# Fitting a helical minibinder to an isochorismatase-like protein

Where helices give way to loops, a protein surface mixes polar side chains, exposed backbone and small nonpolar patches. A binder has to cover the patches while compensating polar groups for the water it displaces. That is the problem posed by this site on an isochorismatase-like domain-containing protein.

Target sequence: MNESFDLLTPARCCLMVIDPQERLMVAIHKAERVVRNTRLLIHCARAVGMAIVATTQYRKGLGPFVPELAELLQGEPCADKTEFNAMANPAVQQMLTRLPPAVDTFILAGAETHICIYQTAMGIRQAGLTPWIVADAISSRHERNAELALDRMRSLGMAVGPTEMAVYELLYRAGTPAFKAMLPHLK

Starting minibinder, 68 residues: MKKLTKEEFIKIIRKLQKEMKEVEDKIEKIKESGDDDPESREKLRELYDEKRALQKEYFRVKREYKQQ

Modelled complex:
Amino acid sequence: MNESFDLLTPARCCLMVIDPQERLMVAIHKAERVVRNTRLLIHCARAVGMAIVATTQYRKGLGPFVPELAELLQGEPCADKTEFNAMANPAVQQMLTRLPPAVDTFILAGAETHICIYQTAMGIRQAGLTPWIVADAISSRHERNAELALDRMRSLGMAVGPTEMAVYELLYRAGTPAFKAMLPHLK
Amino acid sequence: MKKLTKEEFIKIIRKLQKEMKEVEDKIEKIKESGDDDPESREKLRELYDEKRALQKEYFRVKREYKQQ
């Protein structure tokens, strides 16, 4: 059984920012927290040189990314999808095949926990890759659905942890240029 | 087969990435030309099939390397 006991490293990881769109996020429980923690993950990814990809769900209907994330995601690969499992979408697959070869771990942020996040996490595992679920950077319209989905993902043996856990694993040690770049965001 | 070293794995993945890029470039060239005759449509179909096969191989190799 291939299990991920190793700490996150920038070279093996990619941040997937899933569907944080204006017309969806207005309905999401704790949307401000999701946005805040996703911004922290994006800043961390840039500070450590980790790959970032993003998705939208039916952009015509759900609109663009919320402004706070759109500004940070400029220039990053992005695919629009109608599949809930992002791994089933051909344009998403194309984005992933362009990542550095060593990338095998996908850090998930966005919405909804029990739909696109959950199904994409399952798709990542079915591909033999590793999902890492950032519990306080994801949410759903109803808190109970997010809680039940997190319980299921934990019971399936997926890595689940808070934003700061992922960030500090990626930073590894204090005093580096990356750590110093992150300090204003961590305070 | 023998287990792949990290270096062998990276080489295989980069080769698949190059092949996918070549197929993608051919697709884009036909699309940019605007050709819509039966031969162009059949060529696009063949290229998309080739792209899908390369994508499947890409993920297969990554899965097997991780699980070895």
């Amino acid at each position: 059984m291939n299990e991920s006991f190793d700490l996150l490293t920038p070279a093996r990881c990619c941040l997937m920012v899933i569907d944080p769109q204006e017309r969806l996020m207005v309905a999401i429980h704790k949307a401000e927290r999701v946005v805040r923690n996703t911004r922290l993950l994006i800043h961390c990814a840039r500070a450590v040189g980790m790959a970032i990809v993003a998705t939208t769900q039916y952009r015509k209907g759900l609109g663009p990314f919320v402004p706070e994330l759109a500004e940070l995601l400029q220039g990053e690969p992005c695919a629009d999808k109608t599949e809930f499992n992002a791994m089933a979408n051909p344009a998403v697959q194309q984005m992933l095949t362009r990542l550095p070869p060593a990338v095998d771990t996908f850090i998930l942020a966005g919405a909804e926990t029990h739909i696109c996040i959950y199904q994409t996490a399952m798709g990542i595992r079915q591909a033999g890759l590793t999902p890492w679920i950032v519990a306080d950077a994801i949410s759903s319209r109803h808190e109970r659905n997010a809680e039940l989905a997190l319980d299921r993902m934990r019971s399936l043996g997926m890595a689940v942890g808070p934003t700061e856990m992922a960030v500090y694993e990626l930073l590894y040690r204090a005093g580096t240029p990356a750590f110093k770049a992150m300090l204003p965001h961590l305070k | 087969m023998k287990k792949l070293t990290k270096e062998e794995f990276i080489k295989i993945i980069r080769k698949l990435q190059k092949e996918m890029k070549e197929v993608e470039d051919k697709i884009e060239k036909i699309k940019e030309s605007g050709d819509d005759d039966p031969e162009s449509r059949e060529k696009l179909r063949e290229l998309y099939d080739e792209k899908r096969a390369l994508q499947k191989e890409y993920f297969r190799v990554k899965r097997e390397y991780k699980q070895q």

Each round applies one or more swaps to the reference, the best design so far. All structures, and all verdicts on whether binding rises, falls or holds, come from computation rather than measurement.

## Round 1: I13→M, E24→K and K51→G

Together, I13→M, E24→K and K51→G are disfavored by the calculation. On the binder's first helix, M13 rests against target P101 as isoleucine did, but K24 replaces a salt bridge to target R98 with a meeting of positive charges. On the second helix, G51 gives up lysine's hydrogen bond to target Q94.

Binder F9 gains contact with P101, while binder Y58 loses its hydrogen bond to the target's L96 backbone. The polar losses plausibly outweigh the added packing, and the starting design stays the reference.

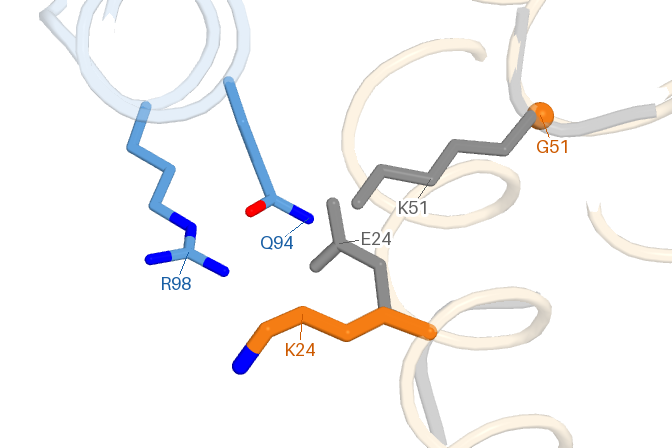
E24→K and K51→G near target Q94 and R98, with old side chains in gray, new ones in orange and target residues in blue. Each close-up shows one of several predicted models, with close polar atoms joined by dashes; the discussion ignores those that don't recur across predictions.

## Round 2: E24→R

E24→R alone is predicted to be very harmful. No reliable bound arrangement emerges, so the new contacts are unknown. The likely trouble is charge: glutamate attracts target R98, whereas arginine would repel it.

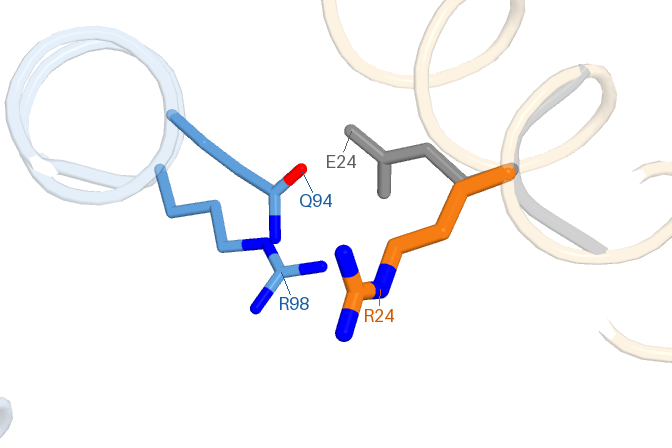
E24→R, overlaid on the reference's pose, with target Q94 and R98.

## Round 3: R63→K

R63→K is expected to enhance affinity and enters the reference. At this second-helix position, both side chains lie against target A127 and G128, but lysine adds a hydrogen bond to the backbone of target Q126. With the charge unchanged, the benefit may come from a compact tip that fits the end of the target helix better.

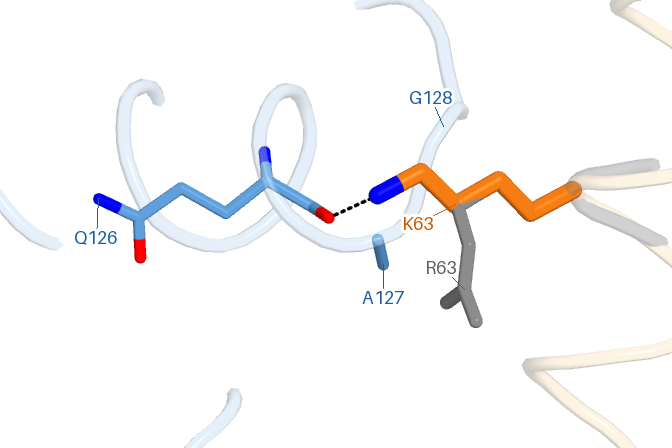
R63→K beside target Q126, A127 and G128.

## Round 4: M20→Q and Q55→F

The calculation disfavors pairing M20→Q with Q55→F. On the first helix, Q20 exchanges methionine's packing against target T97 for a hydrogen bond. On the second, F55 covers target Q93, Q94 and T97, which glutamine only grazed. These look like gains, but binder K51 stops packing against Q94, hinting that ring and lysine compete for space. The pair is not adopted.

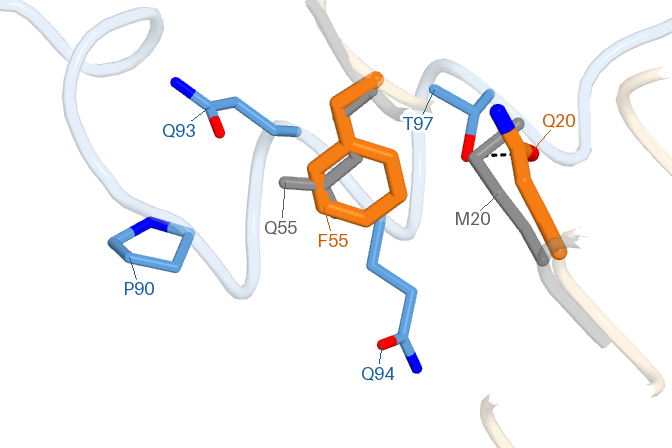
Q55→F and M20→Q with target P90, Q93, Q94 and T97.

## Round 5: M20→K

M20→K is expected to reduce affinity sharply. Methionine lay against target T97, and with lysine the binder cannot be placed with confidence. One possible cost is drawing a charge out of water without an acidic partner to receive it.

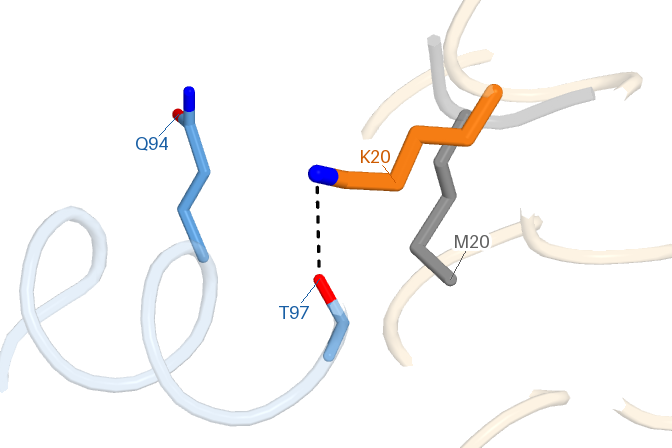
M20→K near target Q94 and T97.

## Round 6: M20→Q and R52→Q

Combining M20→Q and R52→Q is predicted to be harmless, with no clear gain, so the reference stands. Binder Q20 both touches and hydrogen-bonds to target T97, while binder position 52 makes no lasting contact in either form. Threonine offers a methyl and a hydroxyl, which may explain why it accommodates either methionine or a neutral amide.

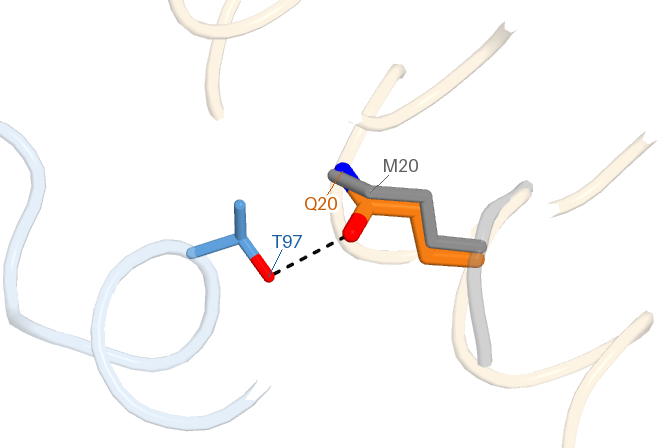
M20→Q beside target T97.

## Round 7: E24→M and Y58→K

E24→M with Y58→K is strongly disfavored by the calculation, and the modelled complex is too uncertain to read. Methionine cannot keep the salt bridge to target R98. Lysine removes the second-helix tyrosine that lay on target T97 and bonded to the L96 backbone. Either loss could be responsible.

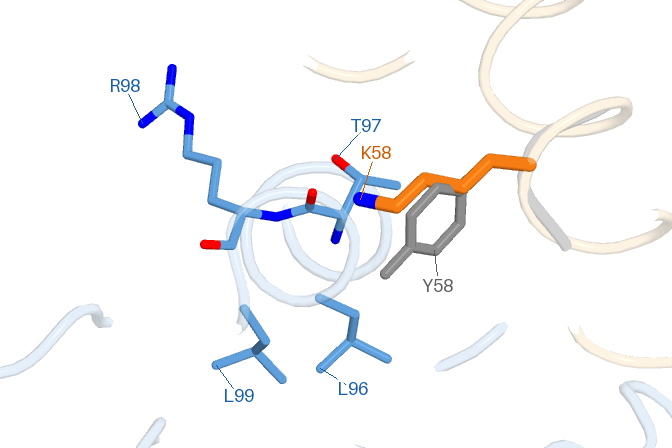
Y58→K, overlaid on the reference's pose, with target L96, T97, R98 and L99.

## Round 8: I10→W and Y58→L

The swaps I10→W and Y58→L are predicted to be very harmful, again leaving no trustworthy pose. Tryptophan may be too bulky where I10, on the first helix, meets target P101. Leucine keeps position 58 hydrophobic but has no hydroxyl to offer the target backbone. The two effects cannot be separated.

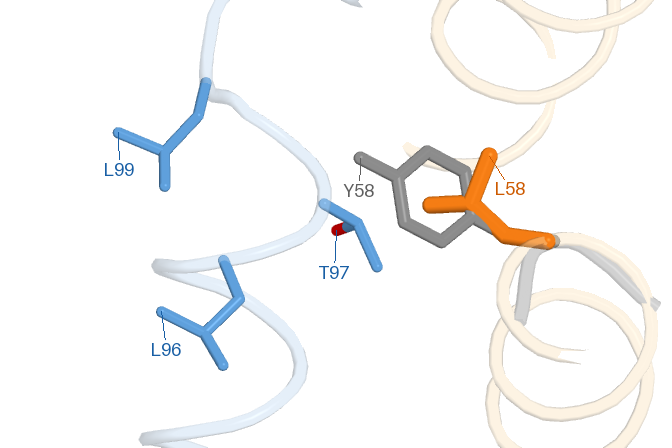
Y58→L, overlaid on the reference's pose, with target L96, T97 and L99.

## Round 9: R14→Y, Q55→Y and Y58→F

As a set, R14→Y, Q55→Y and Y58→F are expected to reduce affinity. Binder Y14 keeps the first-helix contact with target P101. Binder Y55 spreads over target Q93, Q94 and T97 and hydrogen-bonds to Q94, but binder K51 again loses its packing there.

F58 still rests on T97 but, lacking a hydroxyl, drops the bond to the target's L96 backbone. That loss and crowding around Q94 are both plausible causes.

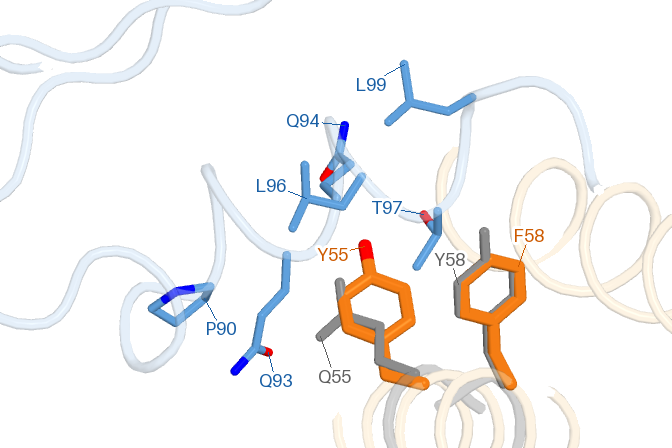
Q55→Y and Y58→F with target Q93, Q94, L96 and T97.

## Round 10: Q17→M

The calculation strongly disfavors Q17→M. From the first helix, glutamine hydrogen-bonds to the backbone of target T97 and L99. Methionine is similar in size but merely leans on target P101, and binder Y58 also loses its backbone bond. This suggests that the amide both grips the target and holds neighboring contacts in register.

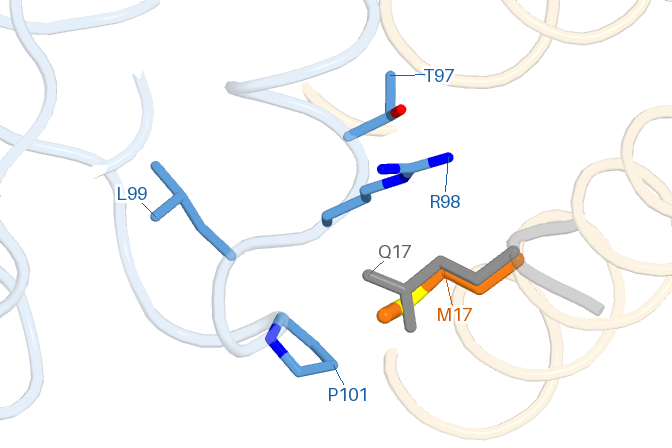
Q17→M among target T97, R98, L99 and P101.

## Round 11: K6→E and K66→R

K6→E plus K66→R is predicted to be helpful, and both swaps join K63 in the reference. Binder position 6 has no persistent target contact before or after. Near the end of the second helix, K66 touched target E3 and hydrogen-bonded to target T130. R66 keeps the T130 bond and engages more of the target, forming a salt bridge with D104, bonding to the G128 backbone and packing against D104 and L129.

Arginine's broad guanidinium group can serve several partners at once. That probably outweighs its closeness to positively charged target R12 and binder F59's lost contact with L129, although E6 may also contribute.

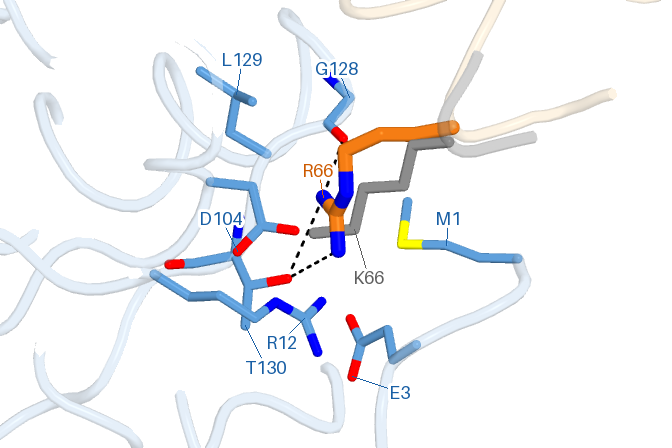
K66→R with target E3, R12, D104, G128, L129 and T130.

## Round 12: I10→V, Y58→F and K63→R

Applied together, I10→V, Y58→F and K63→R are predicted to be harmful. Binder V10 still meets target P101, and binder F59 regains target L129. However, F58 and R63 forfeit the backbone hydrogen bonds to target L96 and Q126, respectively. Packing apparently does not make up for them.

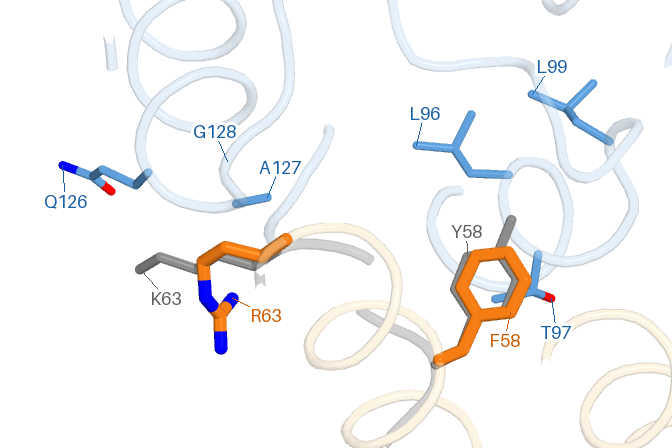
K63→R and Y58→F with target L96, T97, Q126, A127 and G128.

## Round 13: M20→Q, K51→L and Q55→F

The combination of M20→Q, K51→L and Q55→F is favored by the calculation and becomes the reference. Binder Q20 bonds to target T97, and F55 covers target Q93, Q94 and T97. L51 only brushes Q94, and binder E24 now hydrogen-bonds to that residue in lysine's place. Binder F59 also recovers target L129.

Round 4 tried the same Q20 and F55 beside K51, so leucine may help by leaving room around Q94. The reference has also gained E6 and R66 since then, so the comparison does not isolate K51→L.

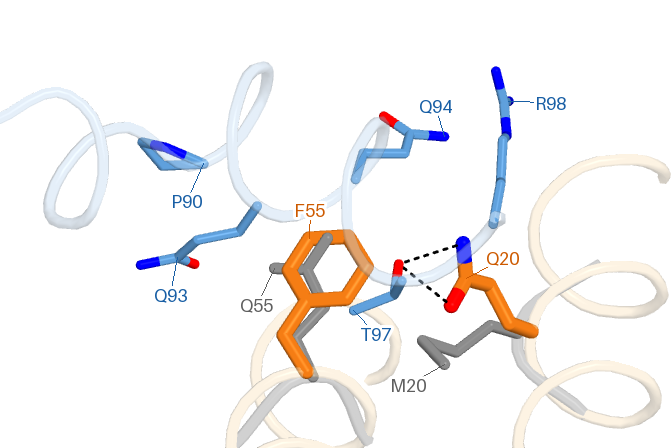
Q55→F and M20→Q with target P90, Q93, Q94, T97 and R98.

## Round 14: Q17→S and E24→Y

Q17→S with E24→Y is expected to reduce affinity greatly. The shorter S17 bonds to the backbone of target T97 but no longer to L99. Y24 gives up its polar links to target Q94 and R98 and lies against target A91. Binder Y48 and L51 now meet target P90, while binder F55 and F59 lose some packing and Y58 loses its backbone bond, suggesting that the whole binder has shifted.

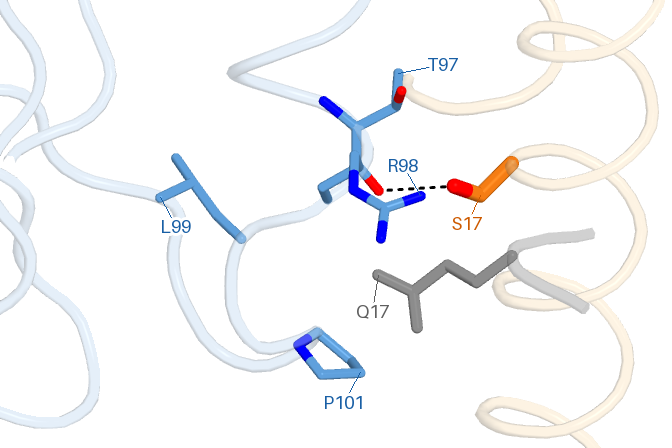
Q17→S beside target T97, R98, L99 and P101.

## Round 15: R14→S, Q17→R and R66→L

The calculation heavily disfavors R14→S, Q17→R and R66→L together. Binder S14 lets go of target P101, and R17 trades glutamine's backbone bonds for a position beside like-charged target R98. L66 touches target D104 but makes none of arginine's polar bonds. Binder Y58 also loses its bond to target L96, and F59 its contact with target L129. The blame may well be shared.

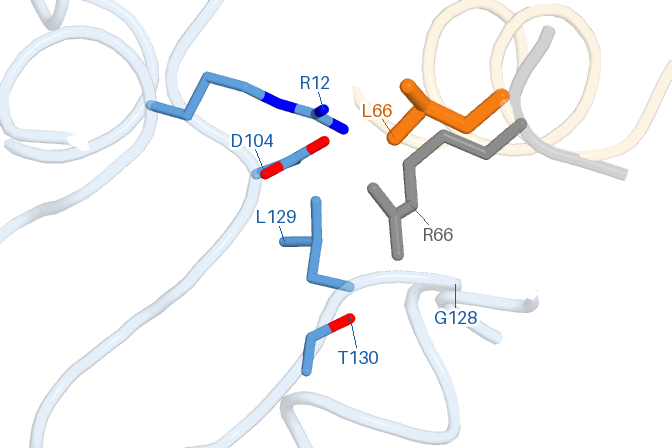
R66→L with target R12, D104, G128, L129 and T130.

## The resulting design: K6→E, M20→Q, K51→L, Q55→F, R63→K and K66→R

The best design overall is the reference from round 13, which the calculation strongly favors over the start. Its interface is predicted with confidence.

Final sequence: MKKLTEEEFIKIIRKLQKEQKEVEDKIEKIKESGDDDPESREKLRELYDELRALFKEYFRVKKEYRQQ

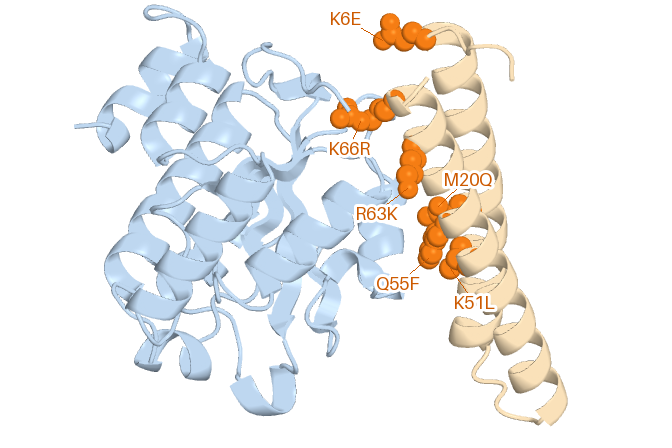
The final complex, with the target in pale blue, the binder in pale orange and side chains that differ from the start as orange spheres.

## What this target wants

The predictions favor side chains that hydrogen-bond to the target's exposed backbone. Binder Q17, reaching target T97 and L99, and binder K63, reaching target Q126, have the clearest support, from single swaps. Tyrosine at binder position 58 also appears preferred, though it was only ever replaced alongside other residues. Binder K62 bonds to the backbone of target P101 and V103 but was never varied.

They also favor complementary charges, with binder E24 facing target R98 and binder R66 facing target D104. Packing completes the modelled interface: binder I10, I13 and R14 gather around target P101, while F55 and F59 cover the target helix near Q93 and T97. A ring at binder position 55 is favored only in the design that also has leucine at 51, and position 20 accepts neutral methionine or glutamine.

The predictions argue against positive charge at binder positions 17, 20 and 24, and against giving up a backbone hydrogen bond for a side chain that only packs.